Biochemist: The target is a Uma2 family endonuclease from an Anaerolineae bacterium, possibly just one domain of it.

Target: MTVQQQLITAAQFWSMASLASDKQHELVKGELIEMPPPNRVNSILAAFLVYALRKHIEEAEIEGYVLGADGGYTLSEMDVRVPDVSFIFKSRLPNPADREAIIAPDIAVEVISPSETPRLVHEKTALYLQAGTSLVWNIYPEDKIVEVWTSGDSNTLRMQMLDSTHTLTGGIILPKFSVAIDLIFKQIIP

Starting minibinder, 64 residues: MITIKVRDISDNKILDIEFDGPPSEEEAREIVASFFPDPDEELEISIRDDDTEESFRVLPKDLR

Structure prediction before any mutation:
Amino acid sequence: MTVQQQLITAAQFWSMASLASDKQHELVKGELIEMPPPNRVNSILAAFLVYALRKHIEEAEIEGYVLGADGGYTLSEMDVRVPDVSFIFKSRLPNPADREAIIAPDIAVEVISPSETPRLVHEKTALYLQAGTSLVWNIYPEDKIVEVWTSGDSNTLRMQMLDSTHTLTGGIILPKFSVAIDLIFKQIIP
Amino acid sequence: MITIKVRDISDNKILDIEFDGPPSEEEAREIVASFFPDPDEELEISIRDDDTEESFRVLPKDLR
Repeated sequence: MTVQQQLITAAQFWSMASLASDKQHELVKGELIEMPPPNRVNSILAAFLVYALRKHIEEAEIEGYVLGADGGYTLSEMDVRVPDVSFIFKSRLPNPADREAIIAPDIAVEVISPSETPRLVHEKTALYLQAGTSLVWNIYPEDKIVEVWTSGDSNTLRMQMLDSTHTLTGGIILPKFSVAIDLIFKQIIP
Repeated sequence: MITIKVRDISDNKILDIEFDGPPSEEEAREIVASFFPDPDEELEISIRDDDTEESFRVLPKDLR
């Protein structure tokens, strides 16, 4: 057993991870974590949501980026996280090549695998909101539900649990965006 | 609507969560528990729905 665990900063993460091309990593409270390959269900749902968001922002003439599952965000000096899908206004990301800039997406989307514990899921949710994300969608394919998280006043969190009878909306970030949750989960019906 | 307010033993605010939707009180308690990695830190939990408000001291491991 070593005398101390070696923690790294986000700056160190980017200098090291930029040289390793074959595996996706996250930085979690300074600890380098190798991510498993995404499962196919998560990939199908993420691809649909990229399409739905891209279609909307093009039709609405909104200047923003929609990222897929390999675009990471430096959320603090010790945290780099990679949402399955994200949206960020262009005005908030003037240099998209600057990976070390501390910035959170406006919308973060996670497609939750059965192997993820609620603690791990909600730790990531809290980190996004704390870092400045306005809207987090946690999508549970097994349960066919969506959690919608926002920040309230005075460090209050707000959560809505939606099912297939509801519509997922873009909140204050994309107020005219909507997609039926039934349509989201239809993407994975065999 | 269910509102869960979490305080430490000195009445400091740790976390407030407003649930607007179908999570049952039991589901809401489980979600709140997922935010507390230290199962032995004693907390004061206040749960309010439209008609009632309850407060109690609990360890996070005892939330469901």

Where is the site?

Structural biologist: It centres on the target's strand from Thr156 to Leu162, with Trp149 and a helix bearing His122 nearby. The binder's second strand pairs with that strand, while its first helix meets the target's helix. Residues numbered above 100 are always the target's. Every structure and binding effect here is a computational prediction, not a measurement.

Biochemist: What happens with glutamine in place of Pro37 and isoleucine in place of Glu54?

Structural biologist: This candidate scores below the parent, meaning the best design so far, and has no reliable placement. Pro37 rests against Arg119, whereas Glu54 has no steady contact. Losing proline's rigidity may matter, but neither change is isolated.

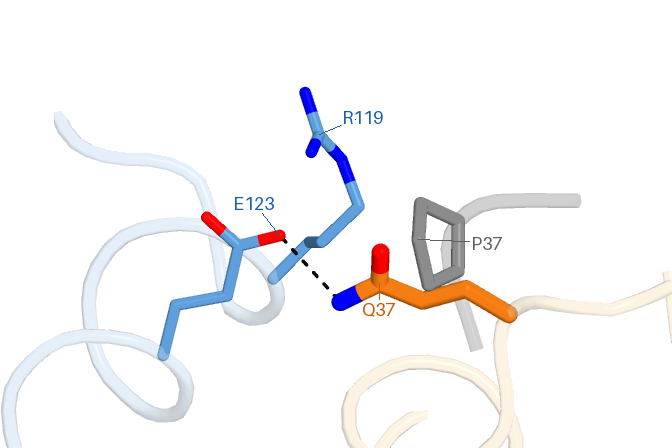
Glutamine in place of Pro37 near target Arg119 and Glu123, with old side chains gray, new ones orange and target residues blue. The close-ups each come from a single predicted structure, whose polar contacts are dashed; the text counts only contacts that most of the models share.

Biochemist: Asparagine in place of Lys13, serine in place of Glu18 and glutamate in place of Ile31?

Structural biologist: Far inferior by the score, with no dependable pose. In the parent, Lys13 hydrogen-bonds to Ser154's backbone, Glu18 pairs with the target strand, and Ile31 lies against His122 and Trp149. Putting a charge into that aromatic patch is plausibly costly.

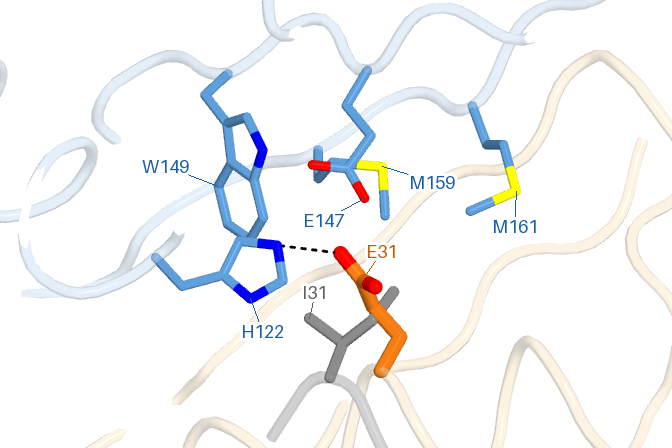
Glutamate in place of Ile31, near target His122 and Trp149.

Biochemist: Glycine in place of Ile31, with methionine in place of Ser34?

Structural biologist: By the model, that is much less likely to bind, and its position is uncertain. Glycine removes Ile31's packing surface and may loosen the helix; methionine cannot reproduce Ser34's hydrogen bond to His122.

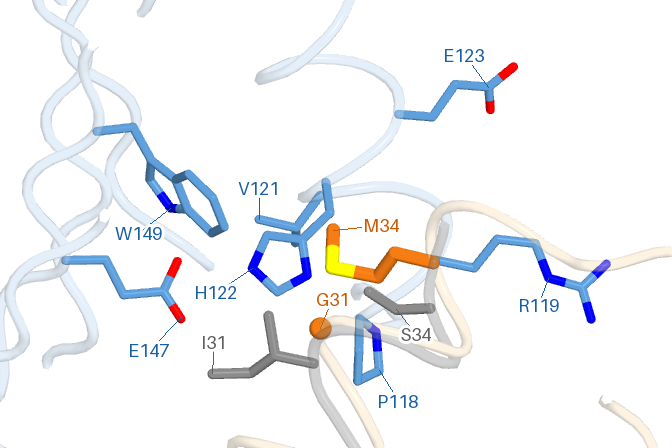
Glycine in place of Ile31 and methionine in place of Ser34, overlaid on the parent's pose near target Pro118, His122 and Trp149.

Biochemist: How about isoleucine in place of Leu15 and glutamate in place of Asp20?

Structural biologist: It scores far below the parent and finds no convincing fit. Leu15 touches Leu157, and Asp20 bonds backbone to backbone with Met159. Both changes are conservative, so perhaps shape matters here, though the contacts offer no clear explanation.

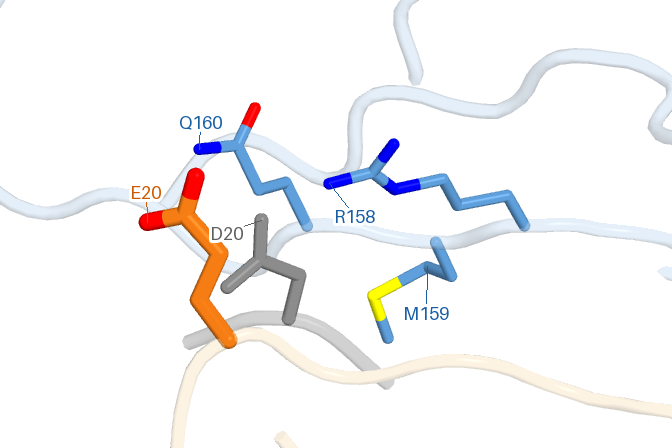
Glutamate in place of Asp20, overlaid on the parent's pose near target Met159 and Gln160.

Biochemist: Valine in place of Ile17 and tyrosine in place of Phe35?

Structural biologist: The pair is greatly inferior by the score, and its docking is unresolved. Both original residues contact Trp149 and Leu157, with Phe35 also reaching His122 and Ala126. An added hydroxyl may suit that largely nonpolar pocket poorly, though valine also trims the packing.

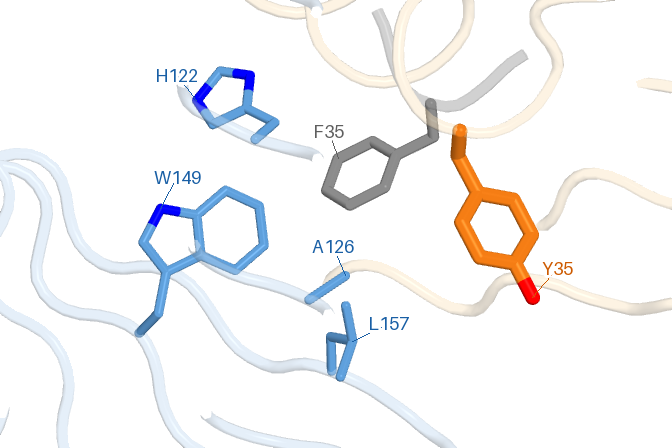
Tyrosine in place of Phe35, overlaid on the parent's pose near target His122, Ala126, Trp149 and Leu157.

Biochemist: Aspartate in place of Phe19 and glutamate in place of Pro37?

Structural biologist: Binding is far less likely, by the model, and no trustworthy complex emerges. Phe19 covers Met159, a greasy partner ill suited to aspartate. Glutamate could in principle attract Pro37's neighbour Arg119, but no benefit shows.

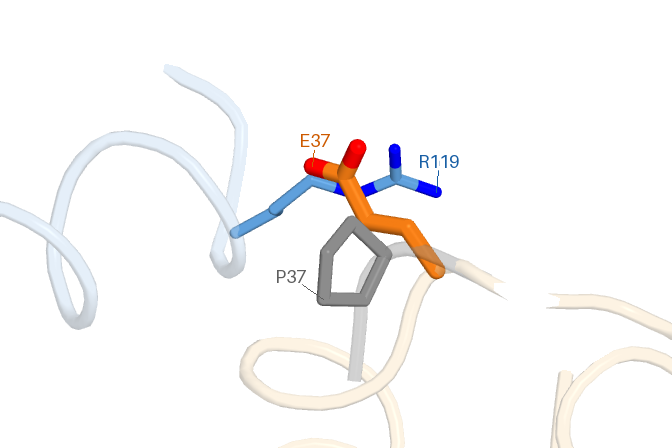
Glutamate in place of Pro37, overlaid on the parent's pose near target Arg119.

Biochemist: Leucine in place of Asp20 and threonine in place of Pro37?

Structural biologist: It scores about level with the parent, which stays. Leu20 trades the backbone bond to Met159 for packing against Met161, Leu162 and His166, and Glu18 gains a backbone bond to Met161. Thr37 still meets Arg119, so proline is not essential there.

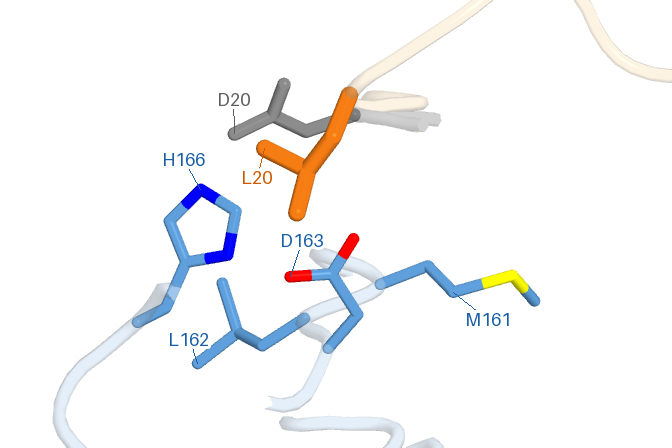
Leucine in place of Asp20 near target Met161, Leu162 and His166, with the parent overlaid on the new pose.

Biochemist: Leucine in place of Ile17 and leucine in place of Glu42?

Structural biologist: That scores below the parent, without a settled pose. Leucine's different branching might disturb Ile17's fit against Trp149 and Leu157 in this arrangement. Glu42 has no steady target contact, but its replacement could equally be responsible.

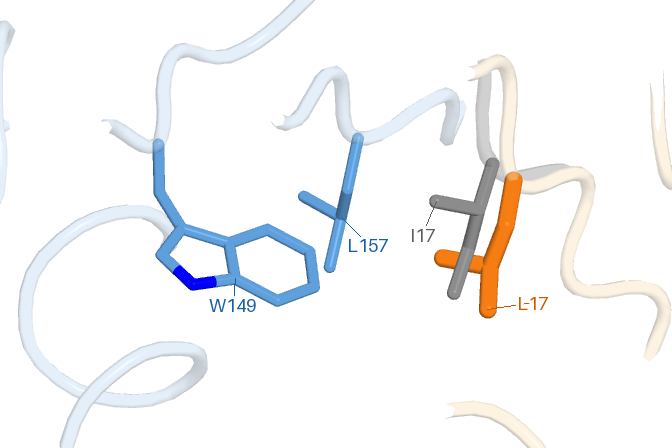
Leucine in place of Ile17, near target Trp149 and Leu157.

Biochemist: Valine in place of Ile17, now with asparagine in place of Asp20?

Structural biologist: By the model, it is about as likely to bind as the parent, which is kept. Val17 moves to Met159, Asn20 hydrogen-bonds to His166, and Leu15 loses Leu157. Valine is thus tolerable here, which casts suspicion on the earlier Tyr35.

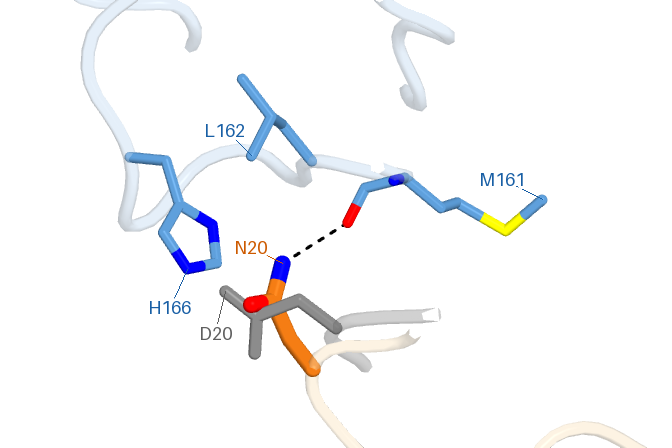
Asparagine in place of Asp20 near target Met161, Leu162 and His166, with the parent overlaid on the new pose.

Biochemist: Leucine in place of Thr3 and threonine in place of Ile14?

Structural biologist: This scores above the parent and takes over, carrying both changes forward. Neither position contacts the target steadily, before or after, so the interface doesn't explain the gain. An effect on the binder's own sheet is conceivable.

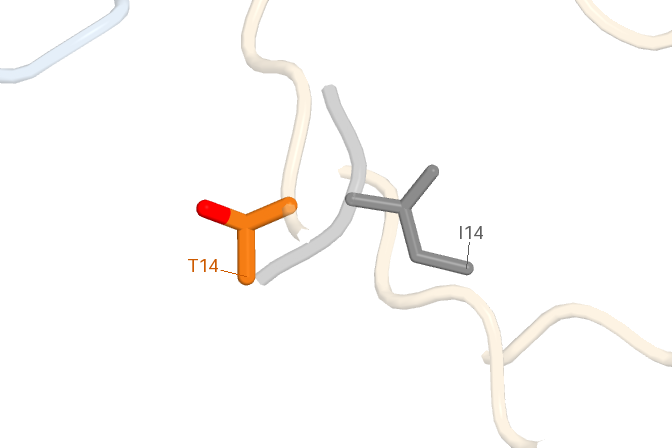
Threonine in place of Ile14, with no target residue close enough to draw.

Biochemist: Glutamine in place of Glu18, alanine in place of Glu27 and histidine in place of Phe35?

Structural biologist: Inferior by the score. The binder shifts, and Gln18 lacks the salt bridge that Glu18 makes to Arg158 in this parent. Ala27 only grazes Met161, while the more polar His35 touches Leu157 instead of His122, Ala126 and Trp149. Thr14 gains backbone bonds, apparently too little compensation.

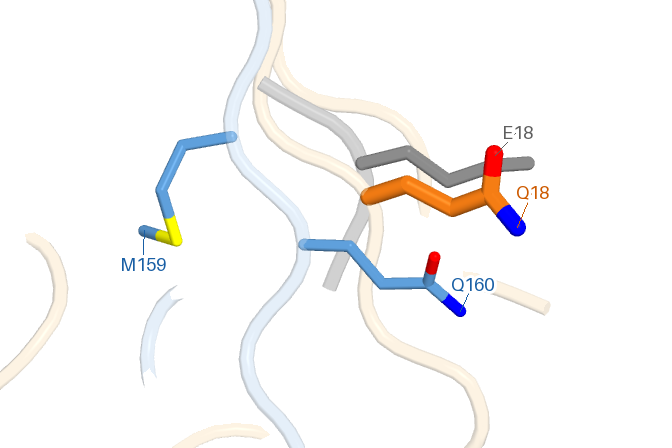
Glutamine in place of Glu18 near target Met159 and Gln160, with the parent overlaid on the new pose.

Biochemist: Tyrosine in place of Pro23 and histidine in place of Ser34?

Structural biologist: The score hardly moves, so neither is kept. In a shifted pose, Tyr23 loses proline's contact with Met161, and His34 leaves Pro118 and His122 for Glu123. A new salt bridge from Asp20 to Arg158 may help offset those losses.

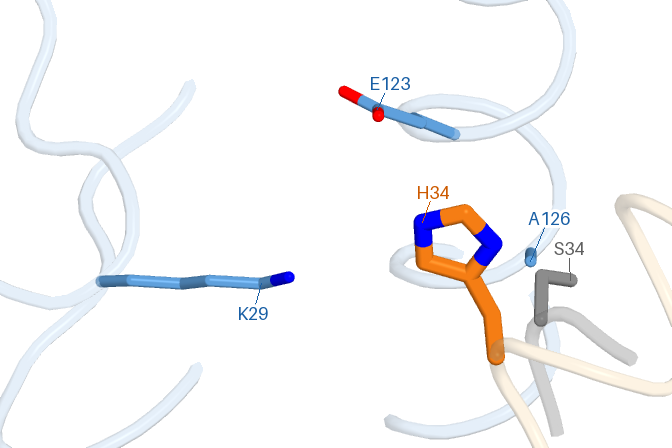
Histidine in place of Ser34 near target Lys29, Glu123 and Ala126, with the parent overlaid on the new pose.

Biochemist: Glycine in place of Asp20 and serine in place of Phe35?

Structural biologist: The candidate falls far below the parent in score and cannot be placed with confidence. Serine probably leaves a hole where Phe35 meets His122, Ala126 and Trp149. Glycine may also slacken the backbone that bonds to Met159.

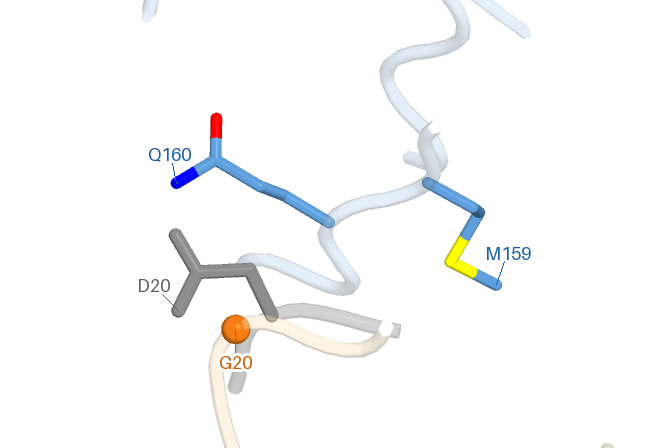
Glycine in place of Asp20, overlaid on the parent's pose near target Met159 and Gln160.

Biochemist: Leucine in place of Ile17, leucine in place of Asp20 and proline in place of Gly21?

Structural biologist: Superior by the score, and all three enter the new parent. The strand pairing slides by two residues, so Asp16 inherits Glu18's backbone bonds and Arg158 salt bridge. Leu17 moves from Trp149 to Met159. Leu20 packs against Gln160, Leu162 and His166 and bonds to Met161's backbone, while Pro21 adds contact with Leu162 and Asp163. This extended nonpolar surface may explain the gain, but neither leucine brought one in its earlier pairing, so the credit belongs to the combination.

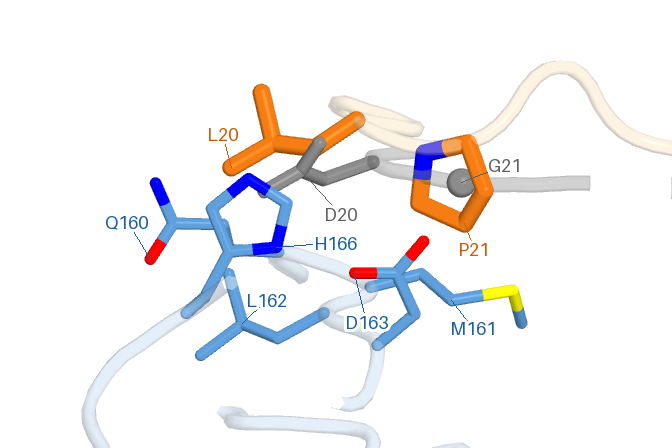
Leucine in place of Asp20 and proline in place of Gly21 near target Gln160, Leu162, Asp163 and His166, with the earlier parent overlaid on the new pose.

Biochemist: Glutamine in place of Leu15, phenylalanine in place of Asp16 and lysine in place of Glu18?

Structural biologist: Much less likely to bind, by the model, with no credible pose. Glutamine makes Leu15's contact with Trp149 and Leu157 polar, and phenylalanine forfeits the salt bridge. Lysine replaces Gln160's hydrogen-bond partner and brings positive charge near Arg158. Any of these could hurt.

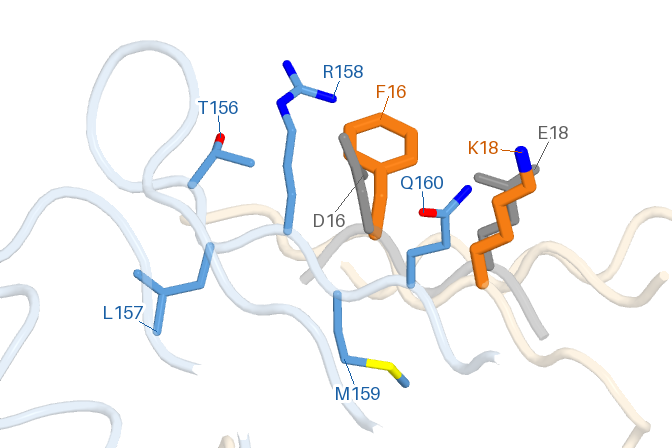
Phenylalanine in place of Asp16 and lysine in place of Glu18, overlaid on the parent's pose near target Arg158 and Gln160.

Biochemist: Valine in place of Phe19 and lysine in place of Pro21?

Structural biologist: It roughly ties the parent's score and is not adopted. The smaller Val19 just brushes Met159 and Met161, and Lys21 gives up proline's contacts. Leu17 reaches Trp149 and Leu20 repacks against Met161 and Asp163, perhaps compensating.

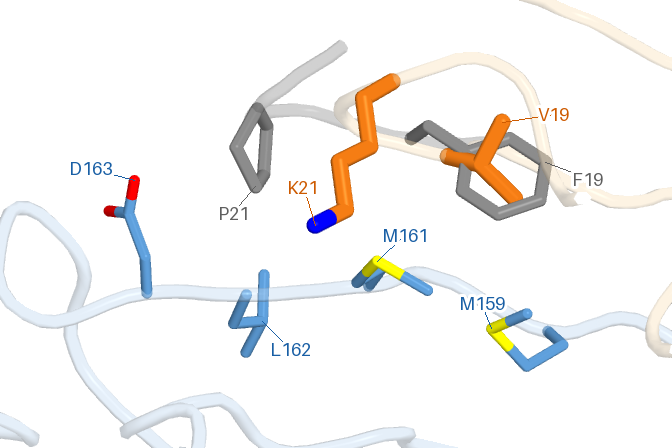
Valine in place of Phe19 and lysine in place of Pro21, near target Met159, Met161, Leu162 and Asp163.

Biochemist: Phenylalanine in place of Lys13 and lysine in place of Asp51?

Structural biologist: By the model, this is more likely to bind, and both changes are kept. Phe13 retains lysine's contact with Asn155 and adds Leu157, a good match for a nonpolar ring. Leu17 gains Trp149, though Phe35 loses Leu157. Position 51 has no steady contact either way, so phenylalanine is the likelier cause, although it is not isolated.

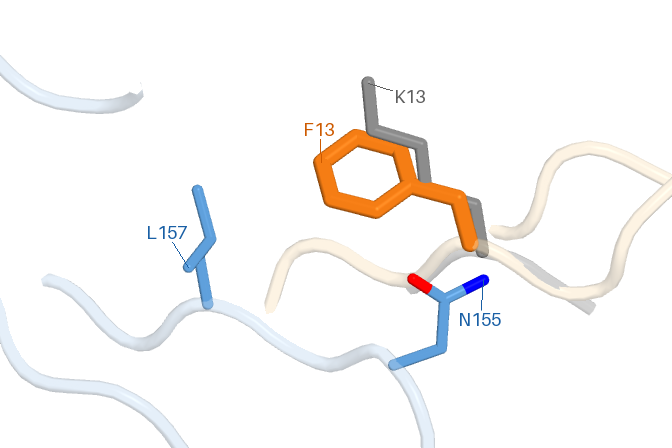
Phenylalanine in place of Lys13, near target Asn155 and Leu157.

Biochemist: Which design is best overall?

Structural biologist: That one, which scores far above the start and has a confidently predicted interface. It carries Leu3, Phe13, Thr14, Leu17, Leu20, Pro21 and Lys51.

Final sequence: MILIKVRDISDNFTLDLEFLPPPSEEEAREIVASFFPDPDEELEISIRDDKTEESFRVLPKDLR

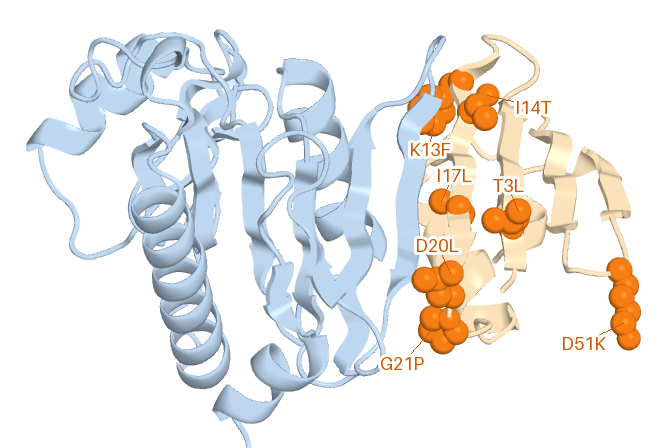
The whole final complex, with the target pale blue, the binder pale orange and side chains that differ from the start as orange spheres.

Biochemist: So what does this target want from a binder?

Structural biologist: The predictions favor an extended strand pairing, with binder positions 14, 16, 18 and 20 bonding to the target's backbone from Asn155 to Met161. Along it, they favor an acid at 16 for Arg158, a hydrogen-bonding side chain at 18 for Gln160, and nonpolar residues at 13, 17, 19 and 20 for Leu157, Trp149, Met159, Met161 and Leu162. On the binder's helix, they favor keeping Ile31 against His122 and Phe35 against His122 and Trp149.

Positions 21, 23, 34 and 37 tolerate some variation. Avoid charge at 19 or 31, glycine at 31, polar replacements for Phe35, and removing the strand's acids together. Every candidate combines changes, so these preferences remain inferences about predicted binding.